# Editing an antibody against a DUF4258 protein

The target is a DUF4258 domain-containing protein from the TACK group of archaea, possibly a single domain of the full protein.

Target sequence: MGIKEIDFTAHAKEKLKRLMGLGVTKEKVLEIIRNPEKIVYGRYGRRIAQGLLTGELVLRIVYEENEKILVITVYPCRRERYK

The binder is an antibody Fv, with chains VH and VL, each numbered sequentially.

Starting design: VH: QVQLQQPGAEVVKPGASVRLSCKASGYELTDFQHNWVKQRPGQGLEWIGNIFLDFKFRNHNEKFKSKATLTADTSSSTAYMQLSSLTSDDSAVYYCARLVVILMSESYWGQGTTLTVSS VL: DVQMTQSPASLSVSVGETVTITCRASENIRDSVAWYQQKQGKSPQLLVYAADKLAAGVPSRFSGSGSGTQYSLKINSLQSEDFGSYYCQHSWRSPSTFGSGTKLEIK

A model of the two together, with the target as the first chain:
Amino acid sequence: MGIKEIDFTAHAKEKLKRLMGLGVTKEKVLEIIRNPEKIVYGRYGRRIAQGLLTGELVLRIVYEENEKILVITVYPCRRERYK
Amino acid sequence: QVQLQQPGAEVVKPGASVRLSCKASGYELTDFQHNWVKQRPGQGLEWIGNIFLDFKFRNHNEKFKSKATLTADTSSSTAYMQLSSLTSDDSAVYYCARLVVILMSESYWGQGTTLTVSS
Amino acid sequence: DVQMTQSPASLSVSVGETVTITCRASENIRDSVAWYQQKQGKSPQLLVYAADKLAAGVPSRFSGSGSGTQYSLKINSLQSEDFGSYYCQHSWRSPSTFGSGTKLEIK
């Protein structure tokens, strides 16, 4: 039920293929972007949405937000490391 | 068509070790976690542990940490579990499986290997 | 470790009845629950993932529900092919423990 369209780079799609064994799907990415536990602002106008993946891991989603949301990459991170 | 193939039976003597195999086909072994599950006759499912080669995750149920060693060989697309110091309590069916994590909508199970530890 | 307390341990029921099987987790597991069916002599098969999502090919008489620490599997209008054992499992954190199981038998 998002307001903006969300798209994925070729790189982000490839990362999702490698992460599907951890339960990471496009649906999970959209869930986190729309209701993140934390947003961190990166260089060159990029943002990082962070949300729980499991009790031990968070998912970090690097994206650009203009008229559309473009997901650049995704990666898991240990829960203790995000604040 | 994803398949996990396991030998149907293994018979071993007490005190020995055995290496159970799980041959994967229809996907790349490195792309998924591979789980091992124990089921004694007439009893429930016990999670032993898993391995995810791509991210170098190995996890064990504490109960099995000294009993089971999980490895895999990508060149043969085969996951392995070695069980050591076998006793009659180790007699069970052992499954390998790709289990559901969070929003994964599919699981795949081997047919199980029946391990009998017999004098 | 997350403990999964499953009940009942067994049920003796007739075709056409409705049954509910429950699992209680020792902590909030954020809907990270799957339900598996195991018929005698066969490998388990997935019924429900993410607490309430039905796996492909599973009849709509099966449904999952719950949140937080309490989750349920419901079978409406039981069919003869539904007898067997049922297990919940969490995937919230390691170890990914199973519930103790529920054996569903013909009355």

The site spans a helical stretch of the target around K17 to L22, nearby G23 and K28, the strands and loop from L52 to L57, and strand residues P76 and R78.

All structures and binding outcomes here come from computation, not measurement. Each variant is compared with the template, the best design so far. Initially that is the starting design, which has no reliably predicted placement on the target.

## 1. Aromatics in CDR-H2 and CDR-L3

With VH F55->V and VL W92->T, is the binder predicted to hold the target more firmly? No, less firmly. Both edits replace large rings with small branched side chains, which offer less surface to bury. Neither design docks convincingly, however, so no contact explains the loss.

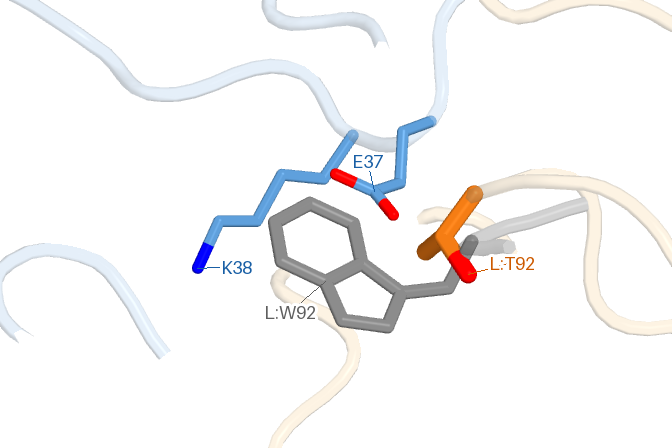
VL W92->T near target E37 and K38, with the old binder laid onto the new pose, the old side chain gray, the new one orange and target residues blue. These views use one predicted model apiece and draw its polar contacts as dashes; only those that persist from model to model count as bonds in the text.

## 2. Proline in CDR-L3

In which direction does VL R93->P push predicted binding? Downward. Proline removes a positive charge and restricts the loop's backbone. Either could matter, but the placement is uncertain before and after.

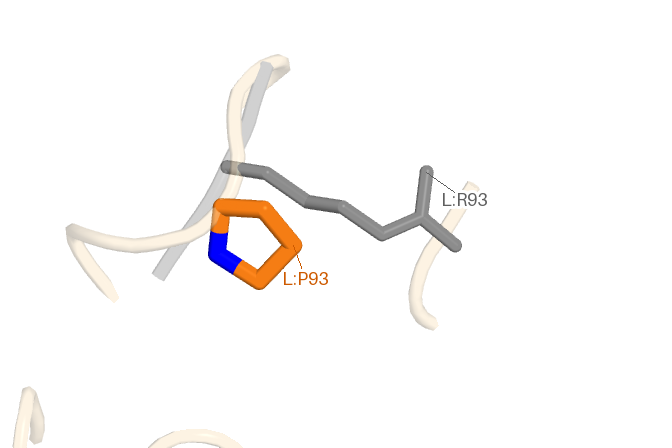
VL R93->P, with the old binder laid onto the new pose and no target residue close enough to draw.

## 3. CDR-H2 and CDR-H3 together

How do VH F55->N, I102->P and M104->V alter the modelled interaction? They diminish it. A ring becomes a polar amide, while CDR-H3 gains a proline and a shorter side chain. With no trustworthy complex, the cause stays open and the starting design remains the template.

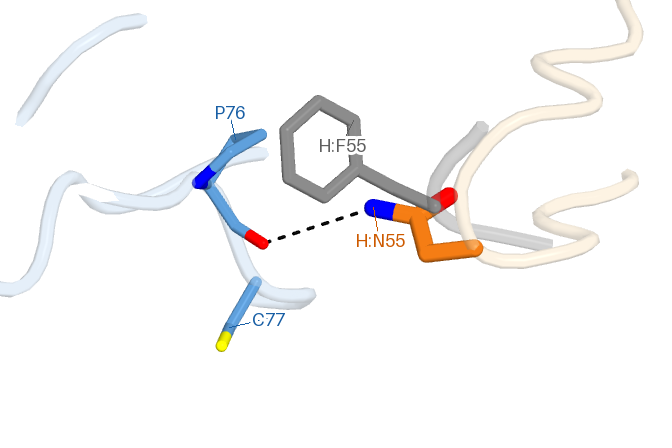
VH F55->N near target P76 and C77, with the old binder laid onto the new pose.

## 4. An arginine in CDR-H2

Would VH R58->L give a firmer predicted grip? Yes, and the binder now settles into a defined position. L58 itself has no consistent contact with the target, so the benefit is probably indirect. Removing a positive charge may help near a site rich in arginine and lysine, or leucine may support the loop's shape. This variant becomes the template.

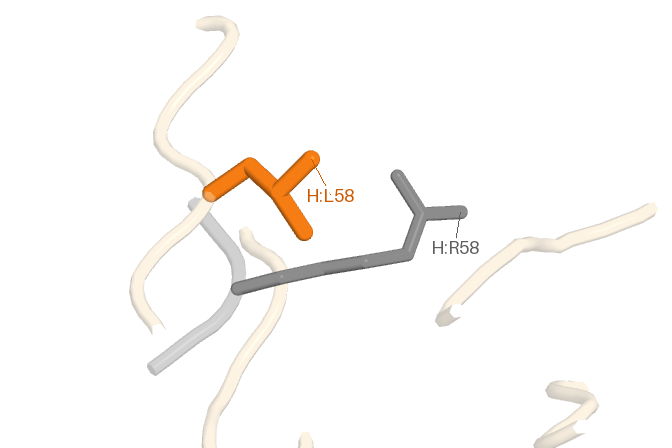
VH R58->L, with no target residue close enough to draw.

## 5. CDR-H3 and CDR-L1

Which way do VH L103->H and VL R30->F move predicted binding? Downward. In the template, VH L103 makes a backbone-to-backbone hydrogen bond with target G23, and VL R30 just grazes target L52. The variant cannot be placed reliably. Histidine could form the same backbone bond, so its shape or polarity may be at issue, or the new phenylalanine may be responsible.

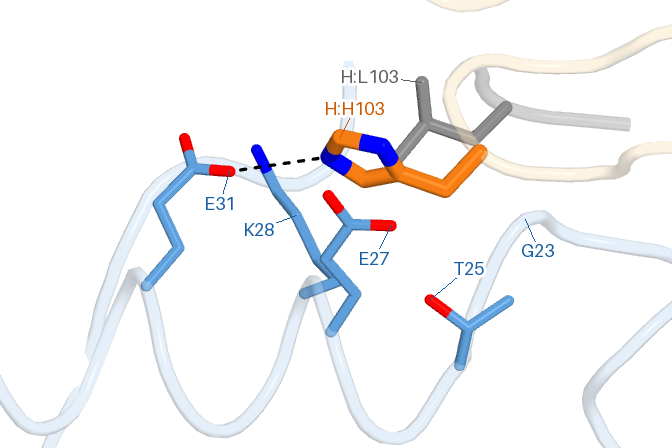
VH L103->H near target G23, T25, E27, K28 and E31.

## 6. Proline and lysine at the interface

What do VH F55->P and VL S94->K do to the modelled interaction? They diminish it greatly. VH F55 lies against target R18, L22 and P76, while the backbone of VL S94 hydrogen-bonds to target E56. Afterward the docking is uncertain. Losing the ring's broad nonpolar contact is a plausible cause, though the lysine may contribute.

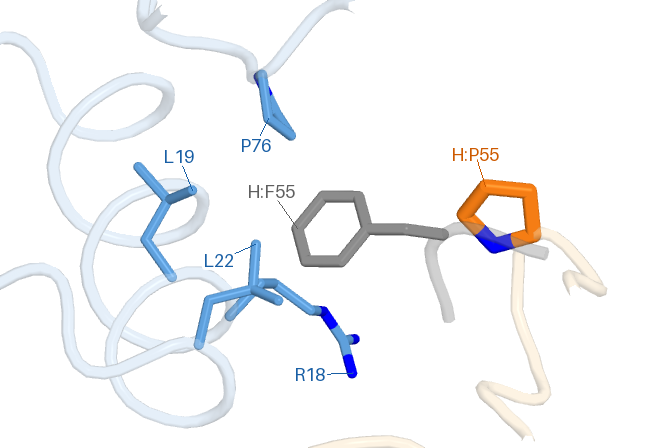
VH F55->P near target R18, L19, L22 and P76, with the variant laid onto the earlier design's pose.

## 7. CDR-H1 and CDR-H3

Is the binder expected to hold on more tightly with VH F32->Y, I102->P and M104->V? No, less tightly. In the template, VH F32 rests on target G21, VH I102 on target G23, L53 and T54, and VH M104 on target L22 and G23. The variant has no dependable placement. Glycines let side chains approach closely, so this surface may be sensitive to shape, but no single edit can be blamed.

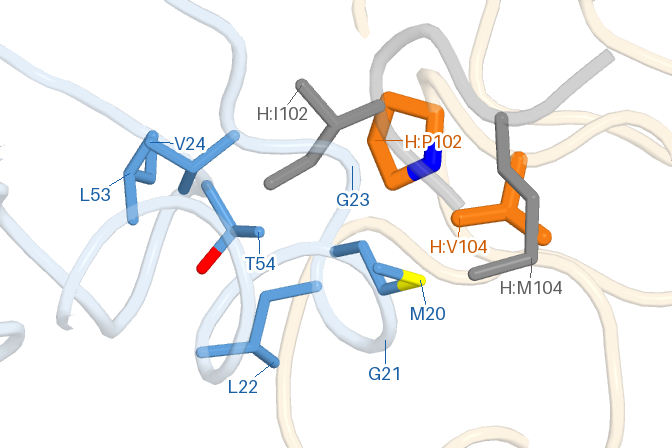
VH I102->P and M104->V near target M20 to V24, L53 and T54.

## 8. Phenylalanine in CDR-L3

Where does VL R93->F send predicted binding? Sharply downward. The arginine lies along target G55 and E56, and without it the binder has no clear position. A flexible, positive side chain plausibly suits the acidic E56 better than a rigid ring does in this template, although no salt bridge is seen.

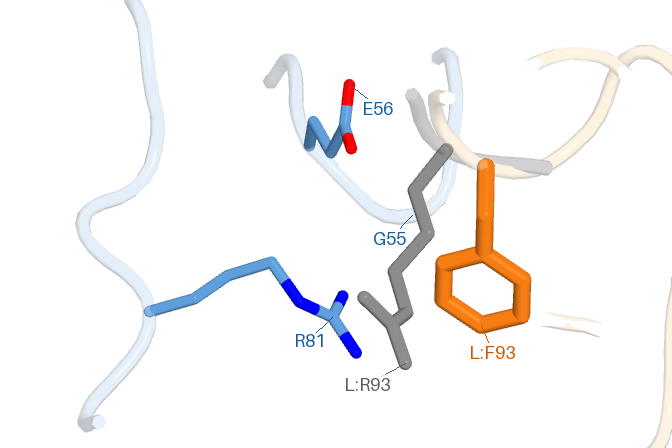
VL R93->F near target G55, E56 and R81.

## 9. An aspartate and two CDR-H3 residues

How do VH D31->Y, V101->T and M104->V change the modelled interaction? They enhance it greatly. VH D31 forms a salt bridge with target R18. Y31 instead lies against target K17, R18 and M20, and its backbone hydrogen-bonds to that of G21. The long stems of lysine and arginine can make a good bed for an aromatic ring.

VH T101 gives up valine's contact with target L22, while V104 keeps L22 but leaves G23. Other contacts shift too. VH F32 gains target M20, L103 nestles against G23, and the L58 backbone bonds to R78. Meanwhile VH F52 loses target G21, F55 loses L22, and I102 loses G23.

The tyrosine is an appealing explanation, but the edits share the credit. All three enter the template, including M104->V, which has already appeared in two losing combinations.

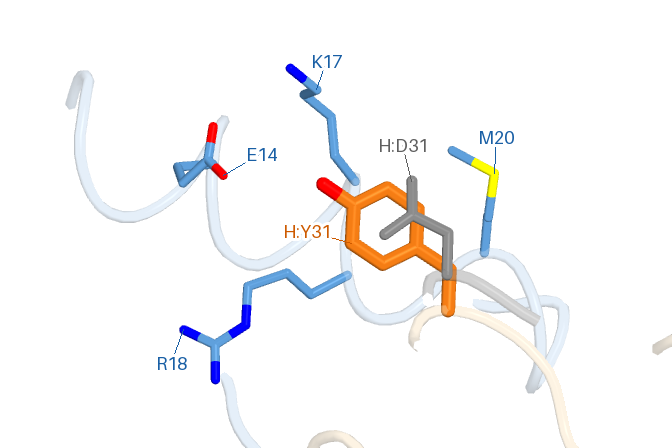
VH D31->Y near target E14, K17, R18 and M20.

## 10. Two positions in CDR-H2

Would VH D54->P with L58->I strengthen the predicted hold? No, it weakens. VH D54 has a salt bridge with target R18, whereas proline makes no lasting contact. I58 retains the backbone hydrogen bond to target R78. The lost R18 contact or a stiffer loop seems the likelier cause, though the edits are not tested separately.

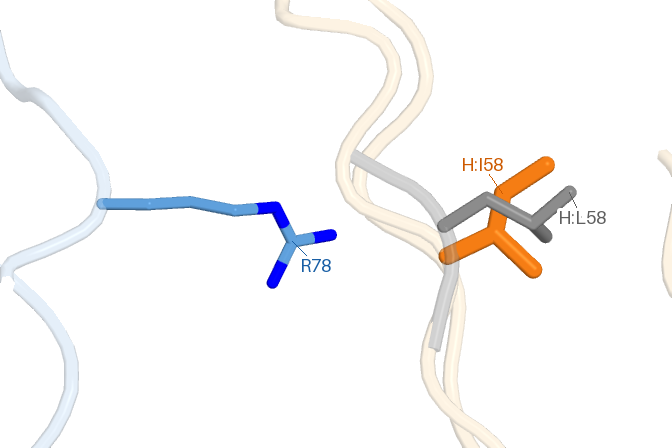
VH L58->I near target R78.

## 11. Lysine in CDR-H1

In which direction does VH Y31->K push predicted binding? Downward. Lysine keeps the backbone bond with target G21 but loses the ring's packing against K17, R18 and M20, and it brings positive charge to a positive patch. VH F52 and F55 regain target G21 and L22, respectively, but VH Q33 loses L22, F57 loses P76, and D54 loses its salt bridge with R18. This lone edit suggests that the side chain at VH 31 matters beyond its backbone bond.

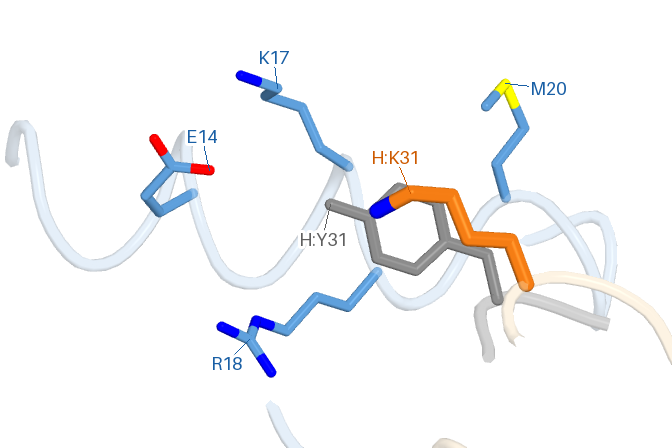
VH Y31->K near target E14, K17, R18 and M20.

## 12. Hydroxyls in CDR-H2

What effect do VH F52->Y and D54->S have on the modelled interaction? They enhance it. VH F52 touches target L22. Y52 keeps that contact, adds G21, and hydrogen-bonds to the backbone of R18. VH S54 rests against target R18 in place of aspartate's salt bridge.

VH Q33 loses target L22 and VH L58 loses its bond to R78, yet the variant still comes out ahead. The tyrosine hydroxyl may anchor the loop at the helix's end, with serine leaving it room. The salt bridge is evidently dispensable in this combination, and both edits join the template.

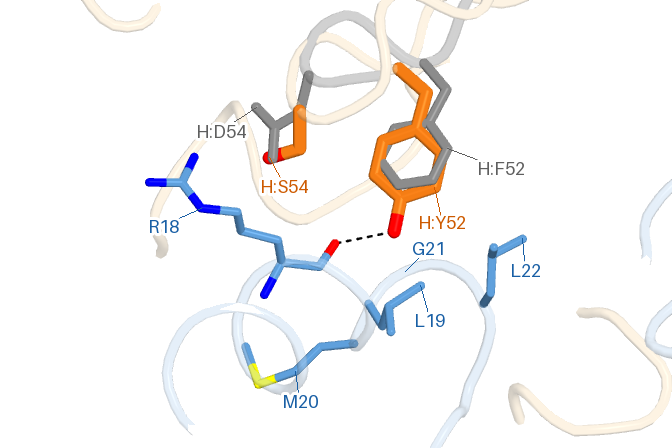
VH F52->Y and D54->S near target R18 to L22.

## 13. Glycine in CDR-H2

Does VH K56->G give a firmer predicted hold? No, a much weaker one. Neither residue touches the target consistently, so contacts do not explain this. Glycine may loosen the backbone between VH F55 and F57, both of which do meet the target.

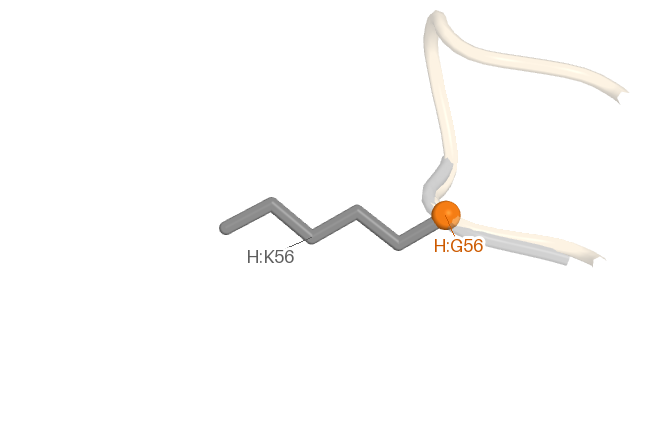
VH K56->G, with no target residue close enough to draw.

## 14. Valine in CDR-H2

Which way does VH F55->V, on its own, move predicted binding? Steeply downward. The phenylalanine spans target R18, L19 and P76, linking helix and strand, while valine reaches only P76. VL R93 also loses target G55. Being hydrophobic appears insufficient here: the position seems to need the ring's reach, consistent with the earlier losses involving valine, asparagine and proline.

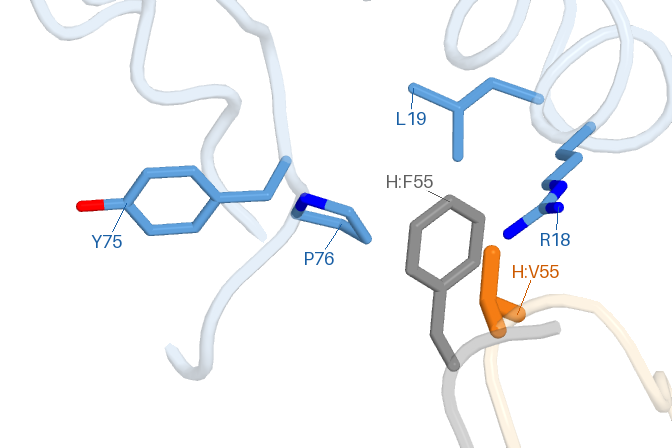
VH F55->V near target R18, L19, Y75 and P76.

## 15. Rings in CDR-H1 and CDR-L3

How do VH F32->Y and VL R93->F alter the modelled interaction? They diminish it greatly. In the template, VH F32 covers target M20 and G21, and VL R93 lies along target G55 and E56. The variant no longer docks convincingly. An added hydroxyl at a snug contact could be costly, as could the missing arginine, and this pair cannot distinguish them.

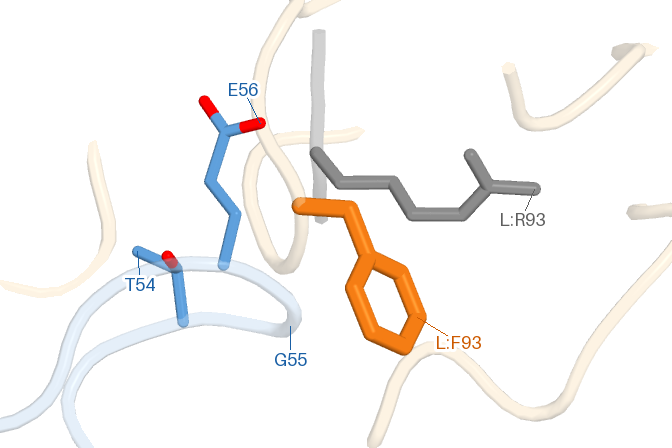
VL R93->F near target T54, G55 and E56, with the variant laid onto the earlier design's pose.

## 16. CDR-H3 and CDR-L3

With VH I102->P and VL R93->F, is the binder expected to hold on more firmly? No, about as firmly as before. VH I102 only brushes target L53, whereas proline sits against T54. VL F93 keeps target G55 but loses E56, and VL S94 loses a hydrogen bond to E56.

The proline's new contact may offset those losses. The cost of R93->F therefore seems to depend on its surroundings. With no gain, the template stays.

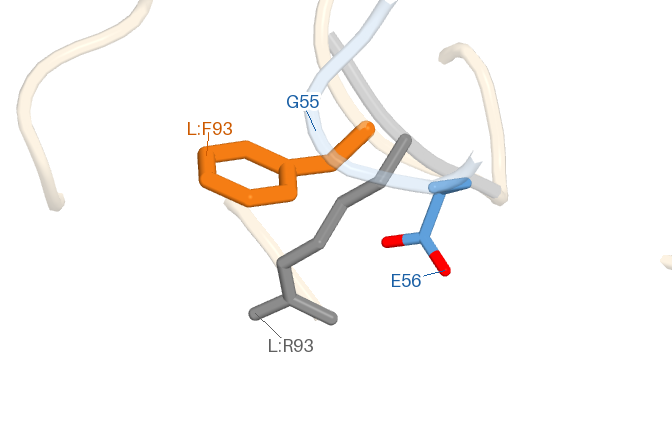
VL R93->F near target G55 and E56.

## 17. Two VH phenylalanines

Where do VH F32->Y and F55->A take predicted binding? Far downward. VH Y32 preserves the contacts with target M20 and G21. VH A55, however, loses target R18 and scarcely reaches L19 and P76, and VL S94 loses a hydrogen bond to target E56. Given the result for F55->V alone, the missing ring is the leading suspect, though a cost from tyrosine remains possible.

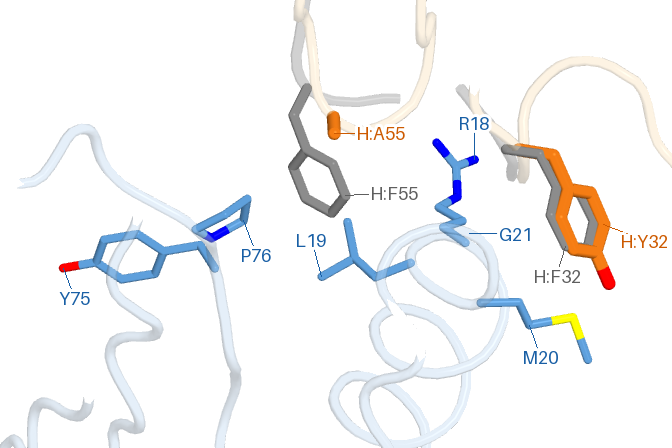
VH F55->A and F32->Y near target R18 to G21, Y75 and P76.

## 18. Asparagine in CDR-H2

What does VH S54->N do to the modelled interaction? It diminishes it greatly. Asparagine keeps serine's contact with target R18 and adds a hydrogen bond to that residue's backbone, so the contacts do not account for the drop. The larger amide may crowd VH Y52, which also bonds to the R18 backbone. An extra hydrogen bond need not improve a design.

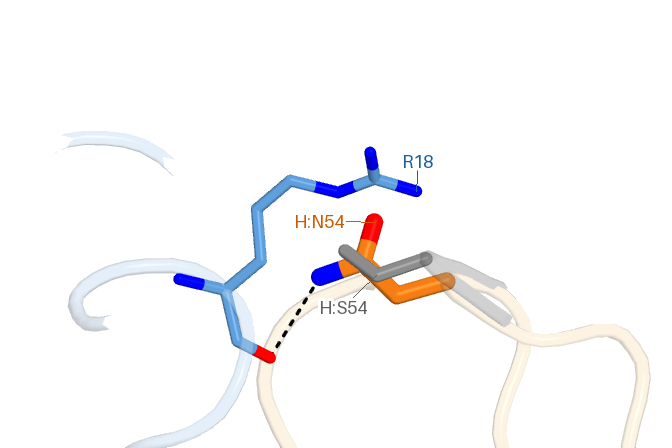
VH S54->N near target R18.

## What this target wants

The best design is variant 12, with a confidently modelled interface and much better predicted binding than the start. It carries VH D31->Y, F52->Y, D54->S, R58->L, V101->T and M104->V, with VL unchanged.

Final design: VH: QVQLQQPGAEVVKPGASVRLSCKASGYELTYFQHNWVKQRPGQGLEWIGNIYLSFKFLNHNEKFKSKATLTADTSSSTAYMQLSSLTSDDSAVYYCARLVTILVSESYWGQGTTLTVSS VL: DVQMTQSPASLSVSVGETVTITCRASENIRDSVAWYQQKQGKSPQLLVYAADKLAAGVPSRFSGSGSGTQYSLKINSLQSEDFGSYYCQHSWRSPSTFGSGTKLEIK

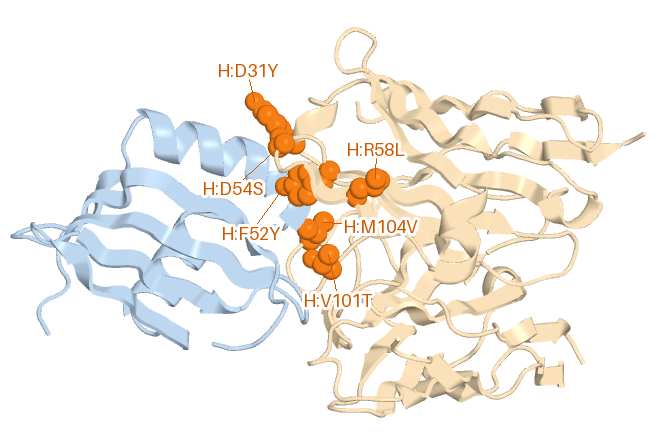
The final complex, with the target pale blue, the binder pale orange and side chains that differ from the start as orange spheres.

The predictions favor aromatic rings around the end of the target's helix. VH Y31 covers target K17, R18 and M20, and VH F32 covers M20 and G21. VH Y52 meets target G21 and L22 while bonding to the R18 backbone, with a small serine nearby at VH 54. VH F55 bridges target R18, L19 and P76, and every variant replacing it fares worse.

Around this core, the modelled interface uses nonpolar side chains: VH F57 on target L57 and P76, VH L103 on G23 and K28, and VH V104 on L22. VH N59 hydrogen-bonds to target R78. VL W92, R93 and S94 hold the target's T54 to E56 loop through packing and hydrogen bonds. Most of these supporting positions are not tested individually.

The predictions argue against shrinking VH F55, placing lysine at VH 31, or using asparagine at VH 54, and they show no benefit from replacing VL R93. They also favor leucine over arginine at VH 58 and lysine over glycine at VH 56, although neither position has a steady target contact in the final design. Overall, they favor close packing along target R18 and its neighbors, with no need to keep a salt bridge to it.